The starting design is a 120-residue nanobody (VHH) modeled against a DUF427 domain-containing protein.

Target sequence: MTKGHRITVEQGTEHVRAIHNGKVLADSTRPLVLRETGLPPRYYLPPEDVHVDLLTPSDTSTHCPFKGDASYWSLPDAPDLVWAYPDPKPEVAEIKDHFCFYEVETVTEA

Starting nanobody: EVQLVESGGGLVQPGGSLRLSCAASGFTISERYVSWVRQAPGKGLEWIGRISSDGRTYYNPSLKSLVTISRDNSKNTLYLQMNSLRAEDTATYYCATGDGDTPDDYLAYWGQGTTVTVSS

The predicted pose of the binder on its target:
Amino acid sequence: MTKGHRITVEQGTEHVRAIHNGKVLADSTRPLVLRETGLPPRYYLPPEDVHVDLLTPSDTSTHCPFKGDASYWSLPDAPDLVWAYPDPKPEVAEIKDHFCFYEVETVTEA
Amino acid sequence: EVQLVESGGGLVQPGGSLRLSCAASGFTISERYVSWVRQAPGKGLEWIGRISSDGRTYYNPSLKSLVTISRDNSKNTLYLQMNSLRAEDTATYYCATGDGDTPDDYLAYWGQGTTVTVSS
């Protein structure tokens, strides 16, 4: 059975952080929220909110027929858990050069 | 040809438990990320979780306490164990996979689904 495939990108309103081994790798109040058929929402973070110097570039590259070619970054014990689309397909152009971490946490203001 | 066939659906009372199966053919289930997704009547698709090629499981945080994903590589079969079922868990349950085993996945191949009805 074939399911239709849809992707939407919208400006998120949550404060999110990516933390690994106690280090803050990204901290953003401006995540883009990507929703894709059958998948959980993904947060794409502006590059200025990401500590790229703490990430290790990877030789891994993948092709998504819907989003384009992804480039990957690794953490010391977590290969390829960060990715970005430097030249995304037109339907998702908004995510250009935004970083997606496999897991992020939502920050609740006190 | 990649095929996924779900089974094990049926009628169950609230509070009950059910285990769904997904028999895979045309690929080796331990070589890809494979996901469970559900669709309640009149609603959109809701991702439940996945198992990665190395056997790690990942879950929708809102469902994590209610579901367990496992697989039996000798039978090329994925399982979804569901506990403490509620009326809102009434849905068609699908397994789905893409072409690769990287964290940025997409779901290209779907089963036909198996229906679970939670009703007293």
């Amino acid at each position: 059975m074939t399911k239709g495939h849809r992707i939407t990108v919208e400006q998120g309103t949550e404060h999110v952080r990516a933390i690994h081994n106690g280090k803050v790798l990204a901290d953003s109040t401006r995540p883009l929220v990507l929703r894709e058929t059958g998948l959980p929402p993904r947060y794409y973070l502006p590059p200025e909110d990401v500590h790229v110097d703490l990430l290790t570039p990877s030789d891994t590259s993948t092709h998504c027929p819907f989003k384009g070619d992804a480039s990957y970054w690794s953490l010391p014990d977590a290969p390829d858990l960060v990715w970005a689309y430097p030249d995304p397909k037109p339907e998702v152009a908004e995510i250009k050069d935004h970083f997606c971490f496999y897991e992020v946490e939502t920050v609740t203001e006190a | 040809e990649v095929q996924l066939v779900e089974s094990g659906g049926g009628l169950v009372q609230p509070g009950g438990s059910l285990r769904l199966s997904c028999a895979a053919s045309g690929f080796t289930i331990s070589e890809r990320y494979v996901s469970w997704v559900r669709q309640a009547p009149g609603k959109g698709l809701e991702w439940i979780g996945r198992i990665s090629s190395d056997g790690r499981t990942y879950y929708n945080p809102s469902l994590k306490s209610l579901v367990t994903i496992s697989r039996d590589n000798s039978k090329n079969t994925l399982y979804l164990q569901m506990n403490s079922l509620r009326a809102e868990d009434t849905a068609t349950y699908y397994c789905a996979t893409g072409d690769g085993d990287t964290p940025d996945d997409y779901l290209a191949y779907w089963g036909q689904g198996t229906t679970v009805t939670v009703s007293s």

Numbering runs sequentially along each chain and follows no antibody scheme. The nanobody lays its CDR3 loop across the target: D104 forms a salt bridge with target K67, Y106 rests on target C64, P65 and F66, and L107 covers target G38 and L39. Framework residues V37, L45, W47 and W110 gather around target G38, while R50 and Y58 of CDR2 meet target Y102.

All structures and effects on binding here are computed, and none has been tested experimentally.

## Trial 1: T102S and A108Q

Is the variant with T102S and A108Q predicted to bind less well than the starting design? No, it is predicted to bind better.

In CDR3, T102 lies against target T62 and Y72, whereas the smaller serine hydrogen-bonds to Y72. A108 has no lasting contact, but glutamine reaches far enough to graze target M1, T2, P65 and F66. Framework W110 and Q112 also pick up target M1. Either replacement could account for the gain, and both carry forward in the current lead.

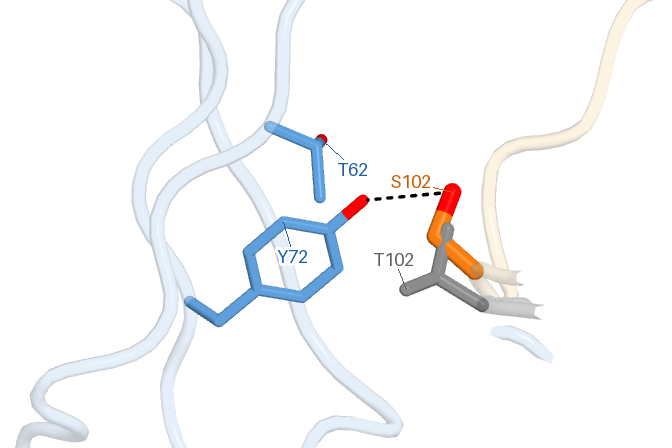
T102S beside target T62 and Y72, with the old side chain gray, the new one orange and target residues blue. Dashes in these pictures mark polar contacts in a single prediction; the text follows the consensus of the predictions, so the two can differ.

## Trial 2: D104Y and Q108I

Is the modeled effect of D104Y and Q108I on affinity enhancing, neutral or detrimental? Strongly detrimental.

In the current lead, D104 pairs with target K67 and hydrogen-bonds to target W83 and Y85. Tyrosine removes the charge and adds bulk, while isoleucine takes away the polar tip of Q108. The variant cannot be placed reliably, so the missing charge is only a plausible cause.

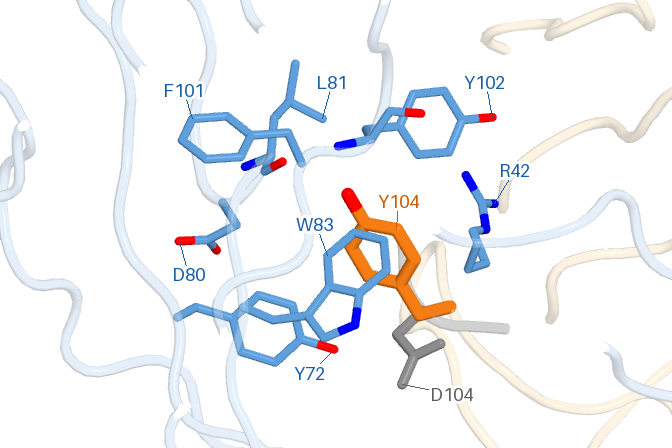
D104Y laid onto the earlier design's pose, near target Y72, W83 and Y102.

## Trial 3: R50Y and D104S

By the best estimate, do R50Y and D104S strengthen, weaken or preserve binding? They are predicted to weaken it greatly.

S104 hydrogen-bonds to target Y72 and Y85 and has a backbone hydrogen bond with target K67, but the salt bridge is gone. In CDR2, Y50 trades arginine's packing against target Y102 for a hydrogen bond to target R42, which loses its salt bridge with binder D105. Neutral hydrogen bonds seem a poor exchange for two charge pairs.

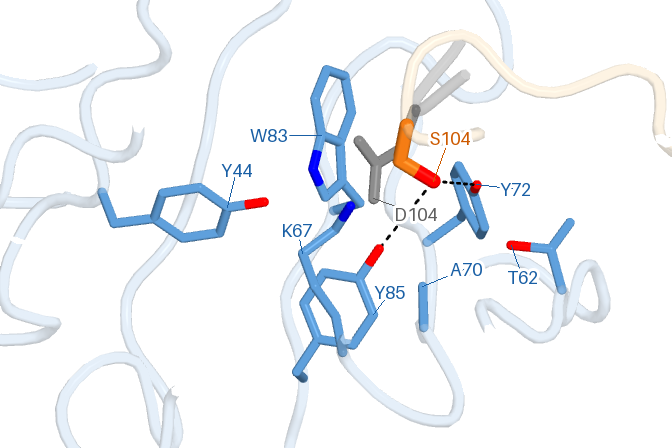
D104S among target K67, Y72, W83 and Y85.

## Trial 4: Y58W and P103K

Are Y58W and P103K predicted to enhance binding? Yes, they are, and both join the current lead.

The larger ring of W58 keeps tyrosine's contact with target Y102 and extends to target E103. In CDR3, K103 retains proline's contacts with target W83 and Y102 but gives up Y72 and L81. Binder D104 and W110 lose hydrogen bonds to target W83 and M1, respectively. Broader aromatic coverage, or lysine's long chain lying against rings, may outweigh those losses.

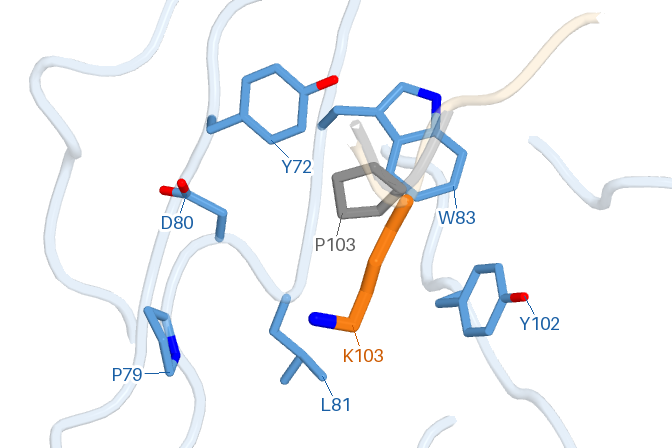
P103K beside target Y72, L81, W83 and Y102.

## Trial 5: W58Y and Y106M

Is the variant with W58Y and Y106M expected to bind less well than the current lead? Yes, far less well.

Returning to Y58 gives up target E103. M106 still meets target P65 and F66 but exchanges C64 for H5, and binder D104 now sits near the like charge of target E36. A flexible methionine may fit this patch less snugly than a flat ring, though the reversal at 58 could share the blame.

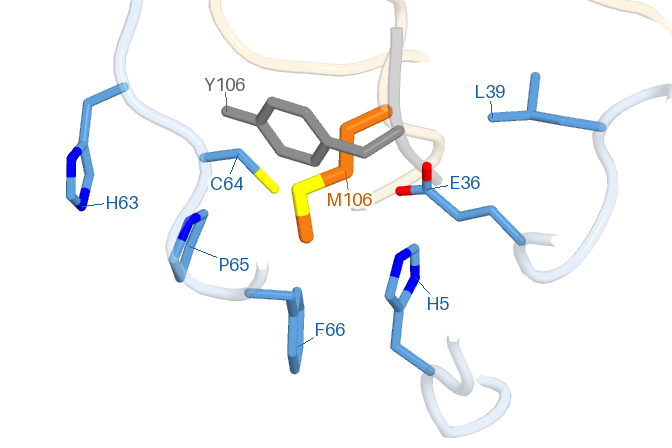
Y106M near target H5, C64, P65 and F66.

## Trial 6: W58Y and Q108K

How does the computed effect of W58Y and Q108K on affinity rate: enhancing, neutral or detrimental? Detrimental, by a wide margin.

In the current lead, W58 spans target Y102 and E103, and Q108 leans on target F66. The replacements shrink the first side chain and put a positive charge on the second. No dependable pose emerges to show which matters more.

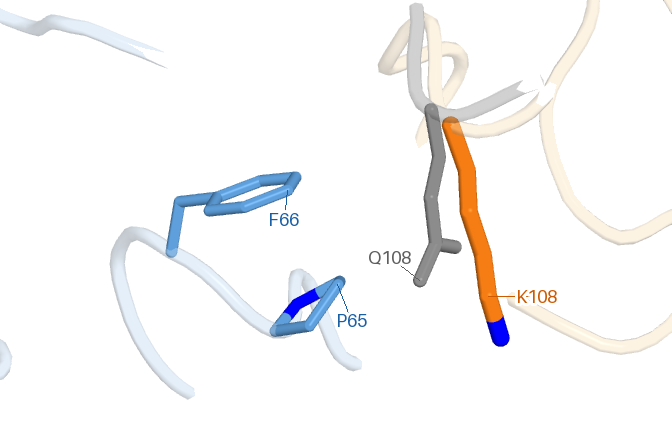
Q108K superimposed on the earlier design's pose, beside target P65 and F66.

## Trial 7: D104N and Y106G

Would D104N and Y106G be expected to strengthen, weaken or preserve binding? Weaken it severely, by this estimate.

Asparagine has nearly aspartate's shape but lacks the charge that pairs with target K67. Glycine removes the whole side chain covering target C64, P65 and F66, and can loosen the backbone. The model finds no convincing placement, perhaps because two CDR3 anchors go at once.

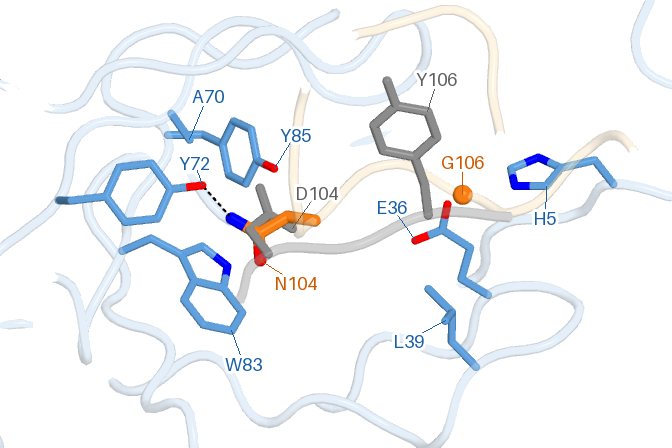
D104N and Y106G with target H5, E36, W83 and Y85.

## Trial 8: R50K and Y106K

Does the variant with R50K and Y106K enhance modeled binding? No, it reduces it sharply.

R50 both hydrogen-bonds to and lies against target Y102 in the current lead, and lysine keeps its charge without its flat guanidinium group. At 106, lysine offers a charged tip to a largely nonpolar patch. That mismatch is a likely liability, but the variant's pose is too uncertain to confirm it.

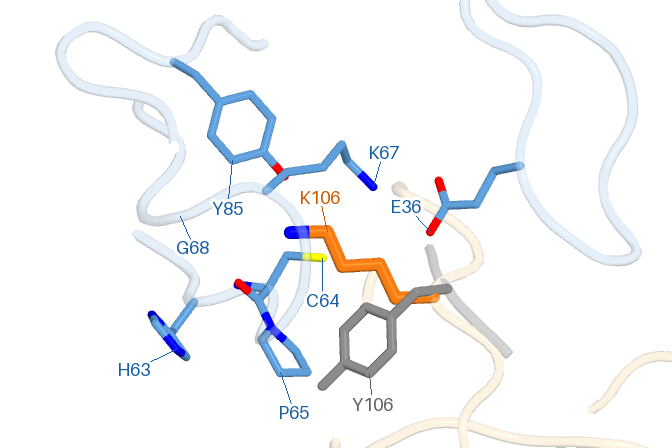
Y106K laid onto the earlier design's pose, near target C64, P65 and K67.

## Trial 9: R50V and D105E

Is the variant with R50V and D105E predicted to bind less well than the current lead? Yes, less well.

In CDR3, E105 preserves aspartate's salt bridge with target R42 and adds contact with target L39. The short V50 loses arginine's hydrogen bond to target Y102 and only brushes the ring. This points toward position 50 as the cost, although the longer acid is not tested alone.

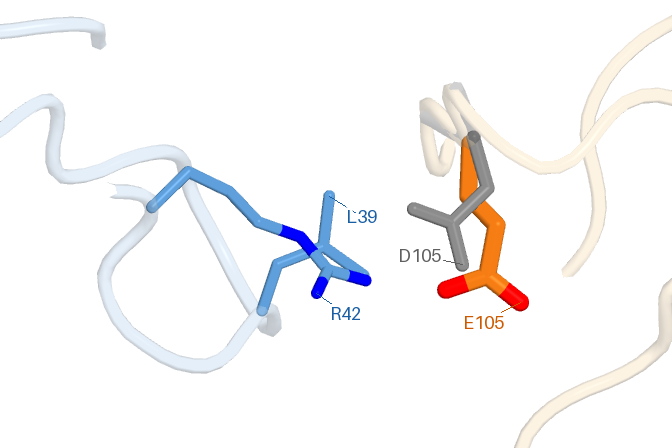
D105E beside target L39 and R42.

## Trial 10: R50S and Y106F

Are R50S and Y106F enhancing, neutral or detrimental for predicted affinity? Highly detrimental.

F106, lacking only tyrosine's hydroxyl, keeps target P65 and F66 but swaps C64 for H5. S50 lets go of target Y102, which binder Y33 takes up. Binder D105 loses its salt bridge with target R42, and binder K103 and W47 leave target W83 and G38, respectively. Such widespread rearrangement prevents pinning the result on the hydroxyl.

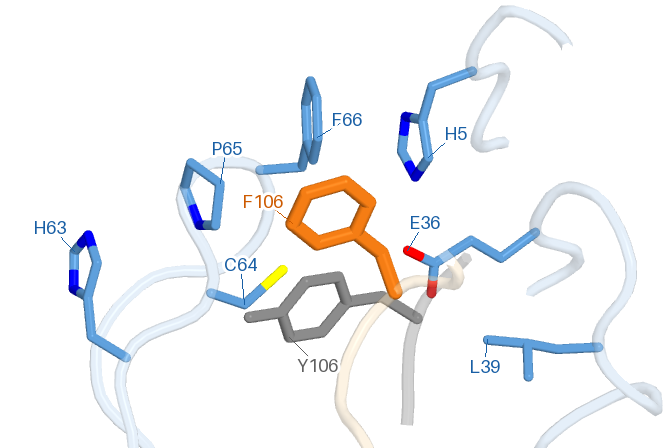
Y106F with target H5, C64, P65 and F66.

## Trial 11: K103R and Y106R

What is the best estimate for K103R and Y106R: stronger, weaker or preserved binding? Much weaker, in the model.

Arginine keeps the charge at 103, where lysine lies against target W83 and Y102. At 106 it puts a cation in place of the ring covering target C64, P65 and F66. The second change looks chemically harsher, but there is no trustworthy pose to separate them.

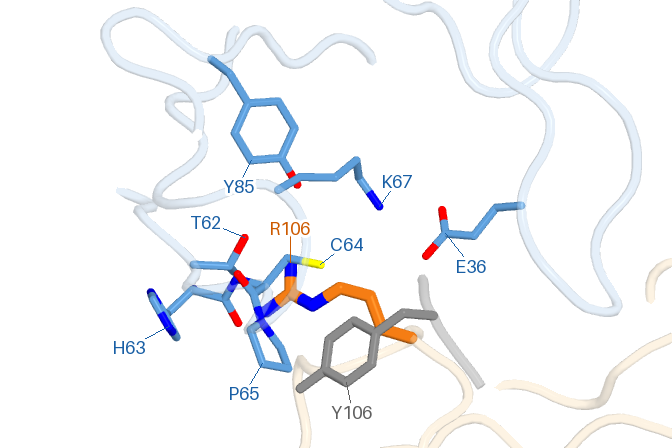
Y106R overlaid on the earlier design's pose, near target E36, C64, P65 and K67.

## Trial 12: K103P and D104S

Are K103P and D104S expected to enhance binding? No, they are expected to reduce it greatly.

P103 keeps target Y102 and touches Y72 instead of W83. S104 hydrogen-bonds to target Y72 and stays against W83, but loses aspartate's links to target K67 and Y85. Serine again finds a polar partner without apparently making up for the acid, though losing K103 may also contribute.

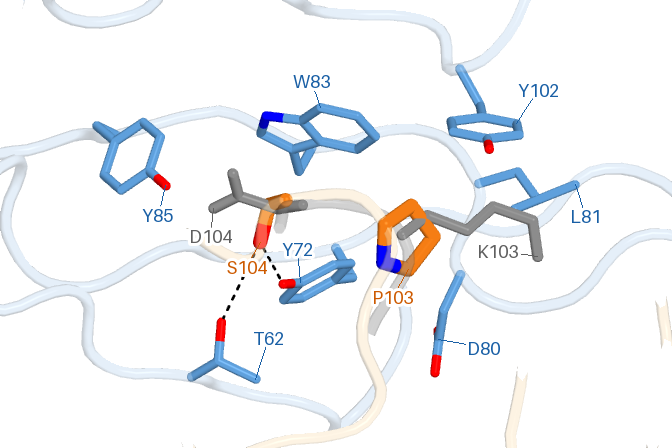
D104S and K103P among target Y72, W83, Y85 and Y102.

## Trial 13: D104N and Y106K

In the model, does the variant with D104N and Y106K bind less well than the current lead? Yes, much less well.

The pair removes the negative charge facing target K67 and replaces the ring on target P65 and F66 with a positive side chain. A more positive CDR3 may suit a surface bearing K67 and R42 poorly, although the new contacts remain unresolved.

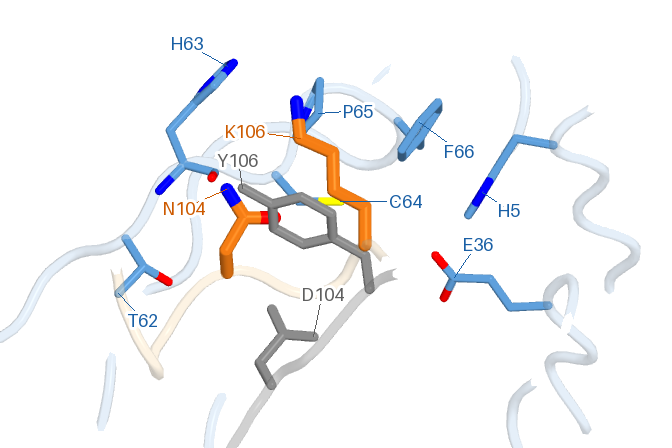
D104N and Y106K laid onto the earlier design's pose, with target C64, P65 and F66.

## Trial 14: Y106R and L107I

Should the predicted effect of Y106R and L107I on affinity be called enhancing, neutral or detrimental? Severely detrimental.

Arginine again displaces the ring that covers target C64, P65 and F66. Next door, isoleucine remains hydrophobic but branches closer to the backbone than the leucine lying on target G38 and L39. The pose is uncertain, and Y106R, shared with trial 11, is the likelier cause.

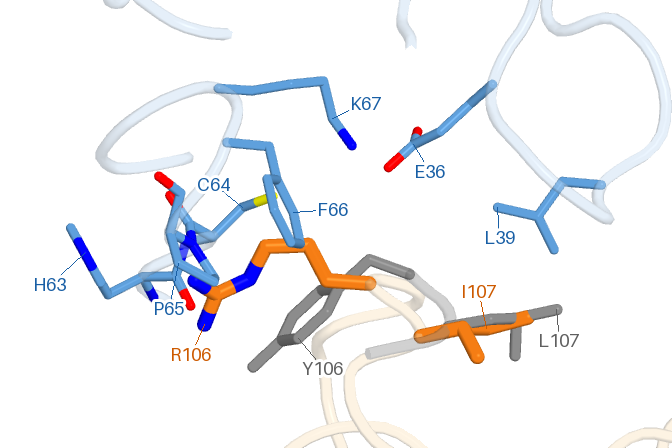
Y106R and L107I superimposed on the earlier design's pose, near target L39, P65 and F66.

## Trial 15: K103P and Q108A

Are K103P and Q108A estimated to strengthen, weaken or preserve binding? They weaken it greatly, by this estimate.

Both restore starting residues. P103 keeps target W83 and Y102 and adds Y72, while A108 loses target F66. Target R42 also loses its salt bridge with binder D105 and lies near the like charge of binder R50. Together, K103 and Q108 may help position the loop as well as making contacts of their own.

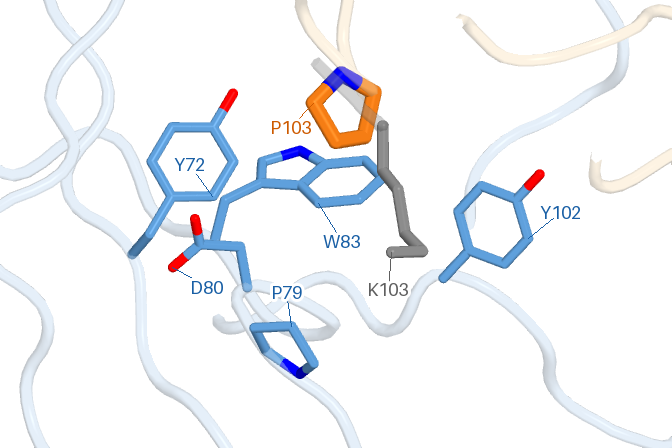
K103P beside target Y72, W83 and Y102.

## Trial 16: K103M and Y106I

Do K103M and Y106I enhance computed binding? No, it falls steeply.

Methionine offers target W83 and Y102 a long chain without lysine's charge. Isoleucine offers target C64, P65 and F66 a short, branched group instead of a ring. With no reliable placement, contacts cannot explain the drop, but hydrophobicity alone seems insufficient at one or both positions.

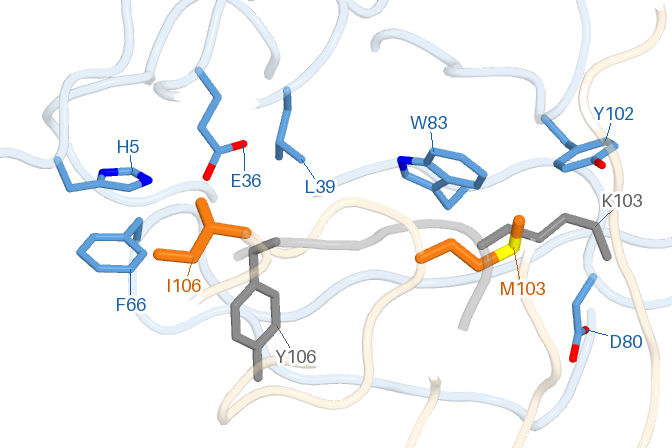
Y106I and K103M with target F66, D80, W83 and Y102.

## Trial 17: R50K and D104L

Is the variant with R50K and D104L expected to bind less well than the current lead? Yes, by a large margin.

Leucine branches like aspartate, but its side chain can form neither the salt bridge with target K67 nor the hydrogen bond to target Y85. K50 may also engage target Y102 less well than arginine does. Both are chemical inferences, since the variant has no well-defined pose.

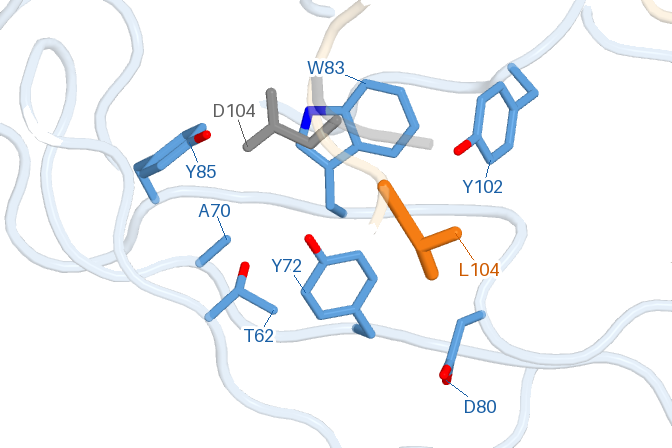
D104L among target Y72, W83 and Y85.

## Trial 18: K103R and L107I

Is the modeled effect of K103R and L107I on affinity enhancing, neutral or detrimental? Strongly detrimental.

R103 keeps target W83 but moves from Y102 to Y72 and D80. I107 retains target G38 and L39 and gains a backbone hydrogen bond with target H5. Binder S102 gains target T62, while binder W58 loses target E103. Thinner coverage around target Y102 may matter, but these contacts do not readily explain so large a drop.

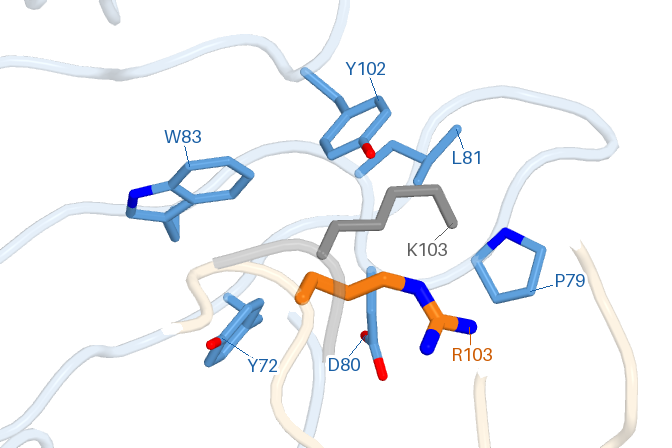
K103R near target Y72, D80, W83 and Y102.

## What the target favors

Which design comes out best? The one from trial 4, carrying Y58W, T102S, P103K and A108Q, which is predicted to bind far better than the start.

Final nanobody: EVQLVESGGGLVQPGGSLRLSCAASGFTISERYVSWVRQAPGKGLEWIGRISSDGRTWYNPSLKSLVTISRDNSKNTLYLQMNSLRAEDTATYYCATGDGDSKDDYLQYWGQGTTVTVSS

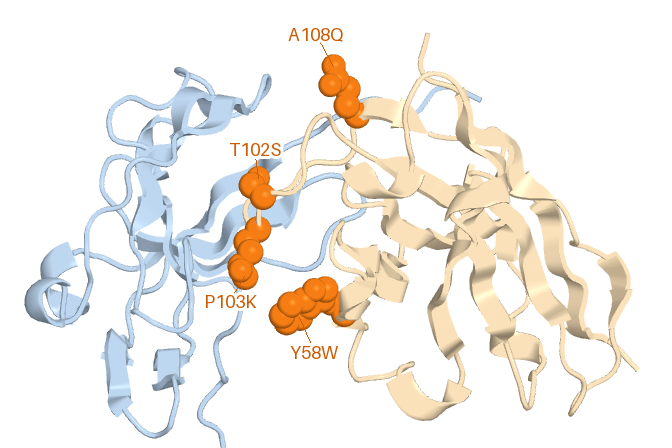
The final complex, with the target pale blue, the binder pale orange and side chains that differ from the start as orange spheres.

What does this target want from a binder? The predictions favor a CDR3 with aspartate at 104 for target K67 and Y85, an acid at 105 for target R42, tyrosine at 106 over target C64, P65 and F66, and leucine at 107 on target G38 and L39. Around this core they favor the small polar S102, the long K103 against target W83 and Y102, and the neutral Q108 reaching target F66. In CDR2, R50 and the broad ring of W58 hold target Y102. The hydrophobic framework around target G38 completes the interface, though it is never varied.

The predictions disfavor every variant that removes the charge at binder position 104, replaces Y106 or R50, or exchanges K103 once it is in place, even when the replacements look conservative. Because all replacements come in pairs, these preferences are best supported at 104 and 106, where losses recur with many different partners.